# Shaping a minibinder against a Paraburkholderia FCD domain-containing protein

A lone glutamate sits among the arginines and leucines of a mostly helical site on the target, an FCD domain-containing protein from Paraburkholderia. The trials below alter an 82-residue minibinder directed at this site. Every effect comes from comparing predicted interfaces, so both the structures and the outcomes are computed, not measured.

Target sequence: MERLFLTRSRAIEKIMVRRRVVSDALDDRHATDTDALRAELAELERMLLDVRAGRANEFVIHESVAQHCFVMPD

Starting binder: SEEEGFKALKKIKKLLNNPEISEKDFWKAKDIFFDILEALINPKEETEKLIEEVMEKVEKVQAKFLAERKAEKKGGKGKKKN

The starting binder meets the target through its second and third helices. Each trial introduces one or more mutations into the parent, meaning the best design so far, and is judged against it.

## Trial 1: F34Q

Phe34, on the binder's second helix, rests against target Arg19, Glu45 and Leu48. Replacing it with glutamine leaves the modelled interaction about as strong as before, and the parent is kept.

Gln34 touches target Leu41 instead, and binder Asp31 loses its salt bridge to target Arg19. Meanwhile, binder Leu37, Ile51 and Met55 gain contacts with target Glu45, Leu49 and Arg46, respectively. This redistributed packing may compensate for the missing ring.

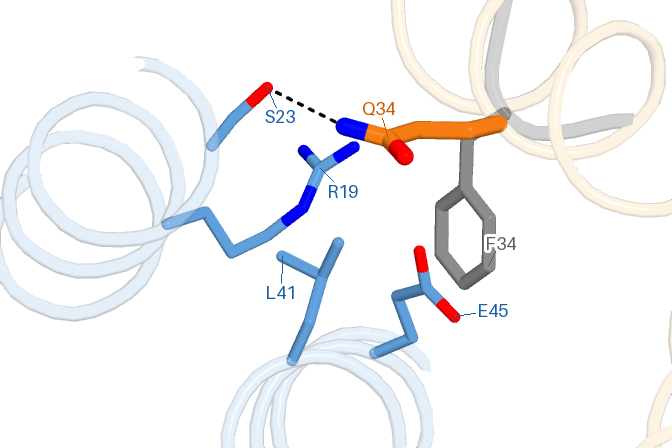
F34Q, with the old binder laid onto the new pose, shows the old side chain in gray, the new one in orange and target Arg19, Ser23, Leu41 and Glu45 in blue. Each close-up shows one of several predicted models, with close polar atoms joined by dashes; the discussion ignores those that don't recur across predictions.

## Trial 2: K30L

Leucine replaces Lys30, a second-helix residue that forms a salt bridge with target Glu45 while lying near the positive charge of target Arg19. The modelled interaction becomes far weaker.

The variant cannot be placed reliably on the target, so its contacts are unknown. The salt bridge is probably worth more than any relief from repulsion.

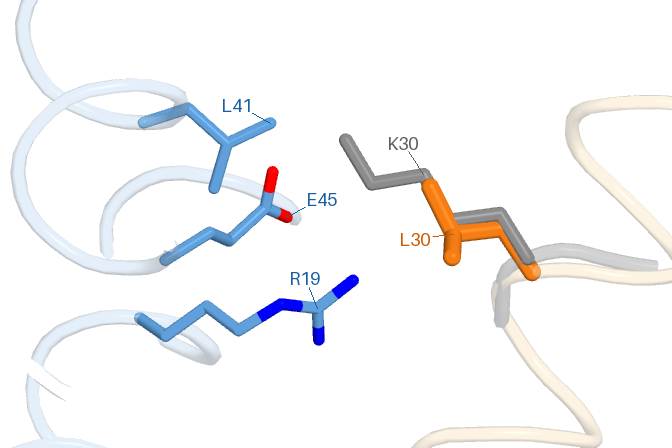
K30L is laid onto the parent's pose beside target Arg19, Leu41 and Glu45.

## Trial 3: F34H

This mutation puts histidine where binder Phe34 meets target Arg19, Glu45 and Leu48. The result is a much weaker modelled interaction.

No dependable binding arrangement emerges. The smaller, more polar ring may reproduce neither the packing of phenylalanine nor the alternative fit open to flexible glutamine.

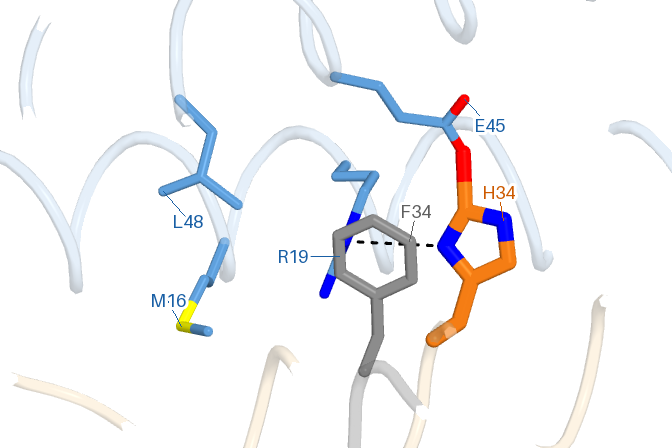
F34H is shown with target Met16, Arg19, Glu45 and Leu48.

## Trial 4: D35H

Asp35, on the binder's second helix, pairs with the charge of target Arg20. With histidine in its place, the strength of the modelled interaction is essentially unchanged, and the parent stays.

His35 finds no lasting partner, and the bridge from binder Asp31 to target Arg19 also disappears. Neither ion pair seems to contribute much here, perhaps because water competes well for surface charges.

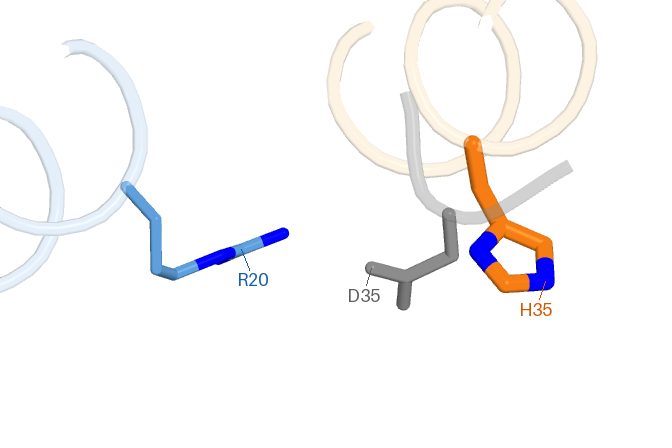
D35H appears with target Arg20.

## Trial 5: F34Y

Tyrosine adds a hydroxyl to the ring of binder Phe34, which lies against target Arg19, Glu45 and Leu48. The modelled interaction gets weaker.

Tyr34 keeps those neighbors and also reaches target Met16, while binder Asp31 loses its bridge to target Arg19. The hydroxyl may be awkward to accommodate when the ring stays in this position, although the contacts alone do not explain the decline.

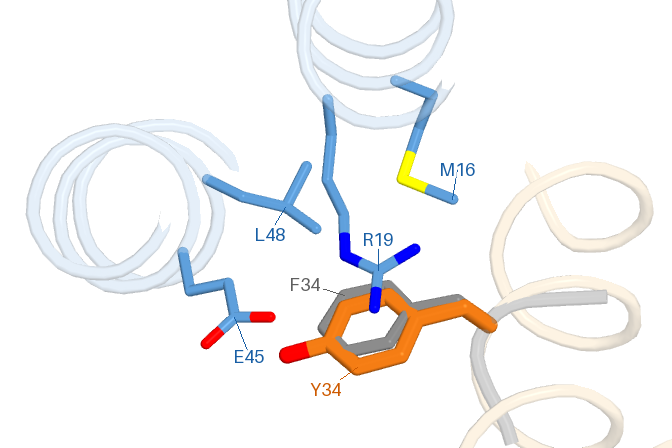
F34Y is drawn among target Met16, Arg19, Glu45 and Leu48.

## Trial 6: M55Y

On the binder's third helix, Met55 touches target Leu49. Changing it to tyrosine strengthens the modelled interaction, and this variant becomes the parent.

Tyr55 retains the contact with target Leu49, extends to Glu45 and makes a hydrogen bond to the backbone of Arg46. Tyrosine probably suits this spot because its ring can cover nonpolar surface while its hydroxyl finds a polar partner.

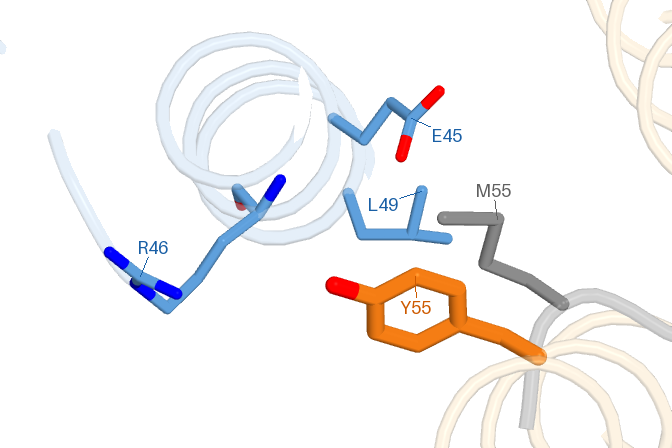
M55Y is shown beside target Glu45, Arg46 and Leu49.

## Trial 7: Y55K

Lysine now replaces binder Tyr55, which contacts target Glu45 and Leu49 and bonds to the Arg46 backbone. The modelled interaction weakens sharply.

The prediction gives no trustworthy placement for the binder. Although lysine could in principle pair with target Glu45, its charged tip is probably a poor neighbor for target Leu49, which both methionine and tyrosine can cover.

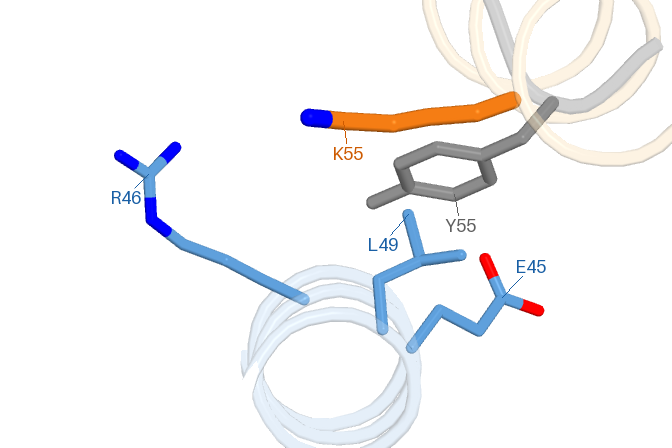
Y55K appears with target Glu45, Arg46 and Leu49.

## Trial 8: F34V

In the current parent, Phe34 lies against target Arg19, Glu45, Leu48 and Leu49. Substituting valine makes the modelled interaction weaker.

Val34 touches target Met16, Arg19 and Glu45 but neither leucine. Binder Leu37 picks up target Leu48 and Arg52, while binder Glu38 loses its salt bridge to target Arg20. Valine is hydrophobic, but it seems too short to span the patch, and its branched shape is less favorable in a helix.

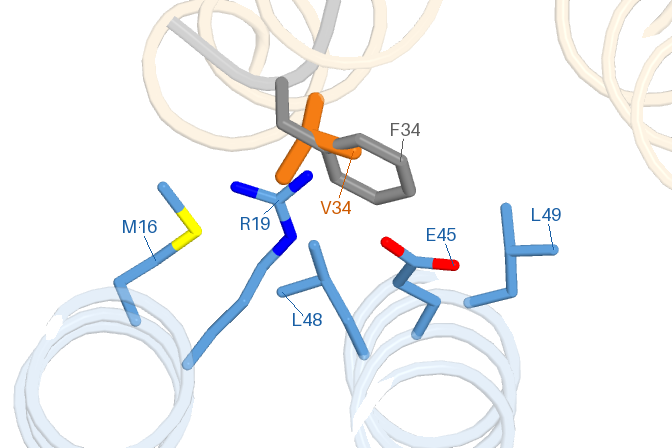
F34V is shown with target Met16, Arg19, Glu45, Leu48 and Leu49.

## Trial 9: E52Y

Binder Glu52, on the third helix, forms a salt bridge with Arg55 in a target loop. When it becomes tyrosine, the modelled interaction loses strength.

Tyr52 lies against target Leu49, Ala53 and Arg55 and hydrogen-bonds to the Leu49 backbone, and binder Asp35 gains a bridge to target Arg20. These additions apparently fail to repay the loss of a negative charge beside an arginine-rich surface.

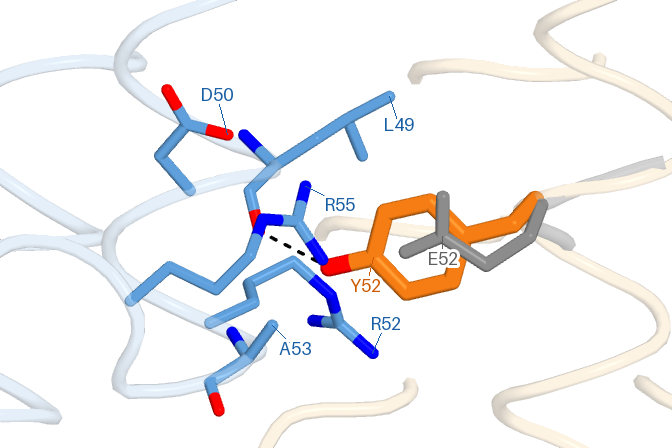
E52Y is drawn with target Leu49, Asp50, Arg52, Ala53 and Arg55.

## Trial 10: F34Q

Glutamine is tried again at binder position 34, now in the parent carrying Tyr55, where Phe34 contacts target Arg19, Glu45, Leu48 and Leu49. This time the modelled interaction is far weaker.

The variant has no reliably predicted position. The repacking in trial 1 involved binder Met55 and may be unavailable with tyrosine there. A mutation tolerated in one background can thus be costly in another.

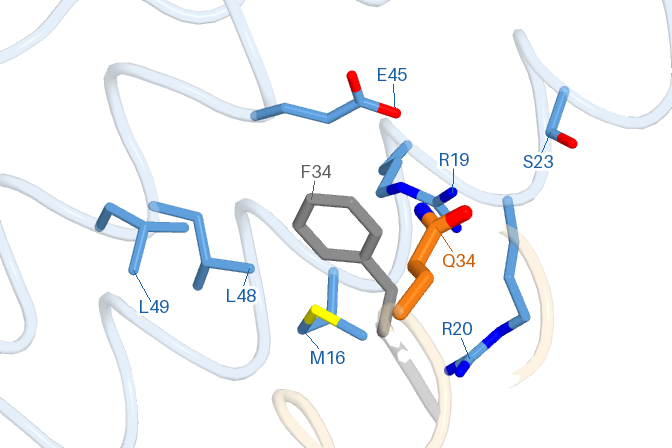
F34Q is laid onto the parent's pose near target Met16, Arg19, Arg20, Ser23, Glu45, Leu48 and Leu49.

## Trial 11: E38A and E59K

Alanine replaces second-helix Glu38, which touches target Met16 and pairs with target Arg20. Lysine also replaces third-helix Glu59, which has no consistent partner on the target. Together they give a stronger modelled interaction, and both pass into the new parent.

Ala38 keeps the Met16 contact without the salt bridge, and Lys59 likewise forms no lasting contact. Binder Phe34 gains target Met16, and binder Leu37 gains target Leu48. A smaller residue at position 38 may let the helix settle better, but the charge reversal could also matter, and neither mutation can be credited alone.

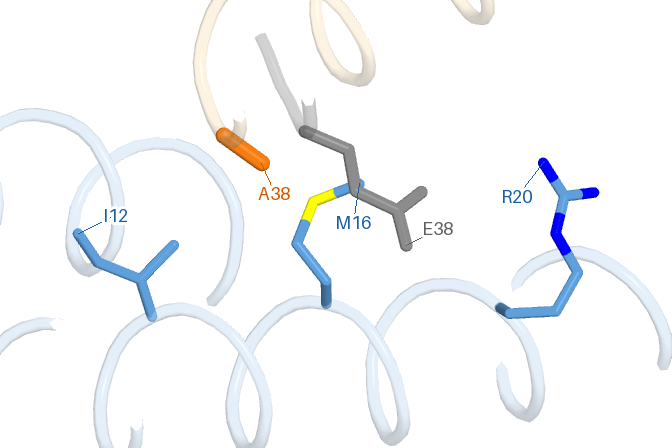
E38A is shown with target Ile12, Met16 and Arg20.

## Trial 12: L37A

Leu37, on the binder's second helix, contacts target Leu48, Leu49 and Arg52, and its backbone hydrogen-bonds to that arginine. Shortening it to alanine makes the modelled interaction far stronger, and the variant takes over as parent.

Ala37 keeps only the backbone hydrogen bond. Binder Phe34 trades target Met16 for Leu49, and the binder's adjoining loop engages: Ile41 meets target Arg8, and Asn42 forms a backbone-to-backbone hydrogen bond with target Arg52. The leucine's bulk probably keeps this loop from seating, despite the contacts it makes itself.

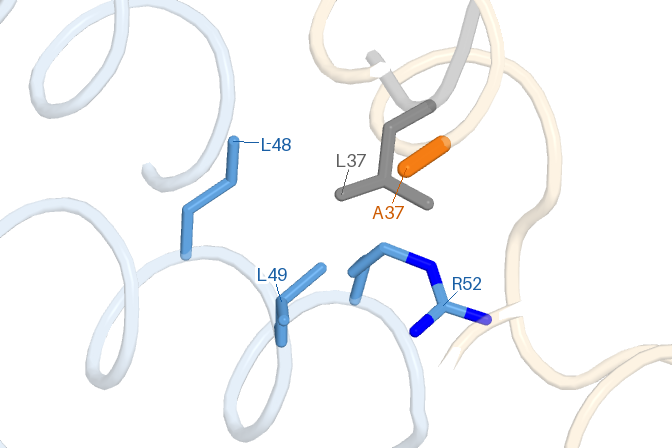
L37A appears beside target Leu48, Leu49 and Arg52.

## Trial 13: A38W

Binder Ala38, which touches target Met16, is exchanged for tryptophan. A large drop in the strength of the modelled interaction follows.

The binder shifts, with Trp38 lying against target Glu45, Leu48 and Arg52, and Phe34 losing target Arg19, Leu48 and Leu49. Binder Trp27 gains contact with target Arg38, but like charges also approach: binder Lys30 nears that arginine, and binder Asp31 nears target Glu45. The large ring apparently cannot fit beside Met16 and displaces Phe34 instead.

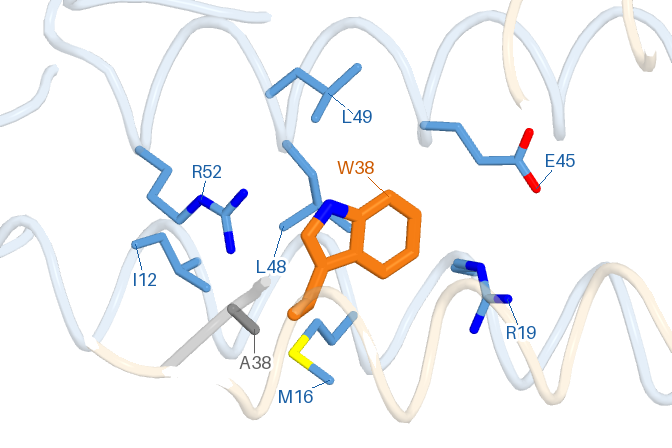
A38W is drawn with target Ile12, Met16, Arg19, Glu45, Leu48, Leu49 and Arg52.

## Trial 14: K30V

Valine takes the place of binder Lys30, the partner of target Glu45 and a neighbor of target Arg19. The modelled interaction gets much weaker.

Val30 hydrogen-bonds to Arg19 through its backbone but cannot form a salt bridge. Distant contacts rearrange too: target Arg52, for example, loses binder Asn42 and Ile51 and gains binder Pro43. Taken with K30L, this suggests that the lysine's pairing with Glu45 helps align the whole interface.

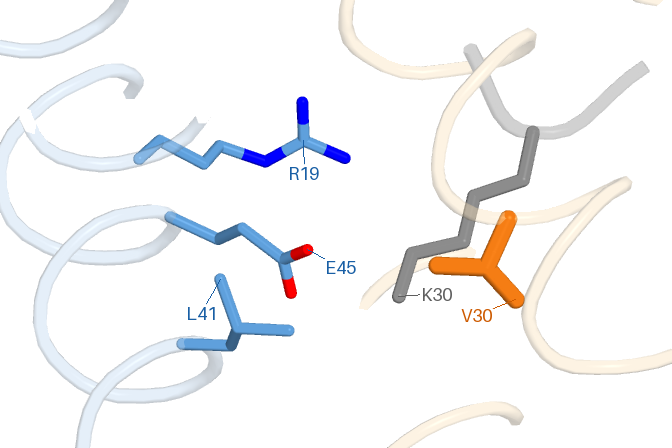
K30V is shown near target Arg19, Leu41 and Glu45.

## Trial 15: L66V

Leu66, on the binder's third helix, leans against target Arg38. A change to valine makes no appreciable difference to the modelled interaction, so the parent is retained.

Val66 preserves the contact. Binder Lys70 gains a salt bridge but also comes near the like charge of target Arg38. Either nonpolar side chain seems adequate at position 66.

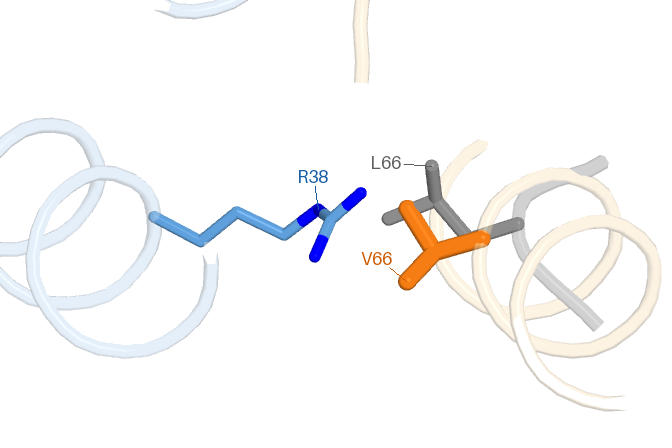
L66V appears beside target Arg38.

## Trial 16: A38E and L66Q

Binder Ala38, next to target Met16, returns to glutamate, while binder Leu66, next to target Arg38, becomes glutamine. The pair greatly weakens the modelled interaction.

No credible arrangement of the complex is predicted. Glutamate, accommodated in earlier parents, may no longer fit once the loop is engaged, or glutamine may spoil a nonpolar contact. The trial cannot separate these possibilities.

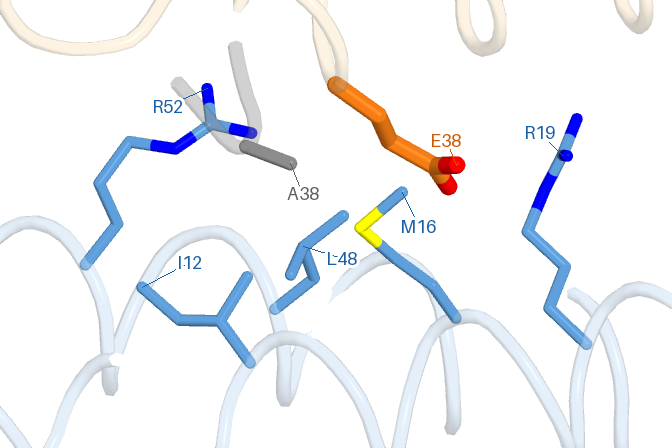
A38E is shown with target Ile12, Met16, Arg19, Leu48 and Arg52.

## The final design

The best design is the variant from trial 12, carrying L37A, E38A, M55Y and E59K. Its interface is predicted with confidence, and its modelled interaction is far stronger than that of the starting binder.

Final binder: SEEEGFKALKKIKKLLNNPEISEKDFWKAKDIFFDIAAALINPKEETEKLIEEVYEKVKKVQAKFLAERKAEKKGGKGKKKN

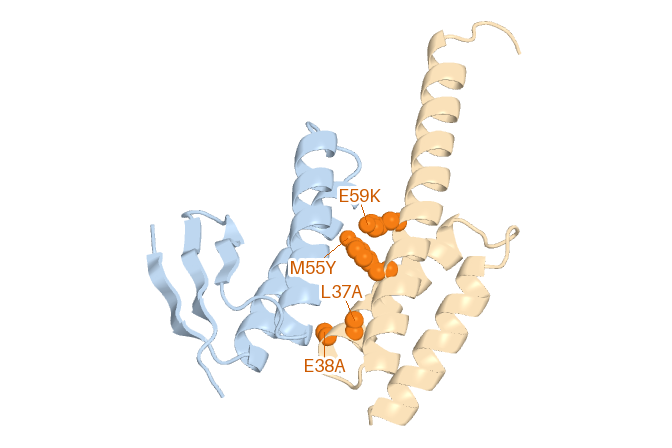
The final complex shows the target in pale blue and the binder in pale orange, with side chains that differ from the start as orange spheres.

## What the target wants from a binder

The predictions favor aromatic side chains at binder positions 34 and 55. Phe34 spans target Arg19, Glu45, Leu48 and Leu49, and no replacement tried improves on it. Tyr55 covers target Arg46 and Leu49 in the final model.

Around these rings, they favor selected complementary charges: binder Lys30 opposite target Glu45, and binder Glu52 opposite target Arg46 and Arg55. Binder Asp31 and Glu48 also pair with target arginines, though neither is tested by mutation. Binder position 35 tolerates histidine, and position 66 tolerates valine.

Small residues are favored near the end of the second helix, clearly at binder position 37 and probably at 38. Alanines there appear to let the binder's loop reach the target, with Ile41 against target Arg8 and Ile12, and the backbones of Leu40 and Asn42 bonded to target Arg52.

The predictions argue against bulk at positions 37 and 38, nonpolar replacements for Lys30, trading the charge of Glu52 for a ring, lysine at position 55, and smaller or more polar substitutes for Phe34.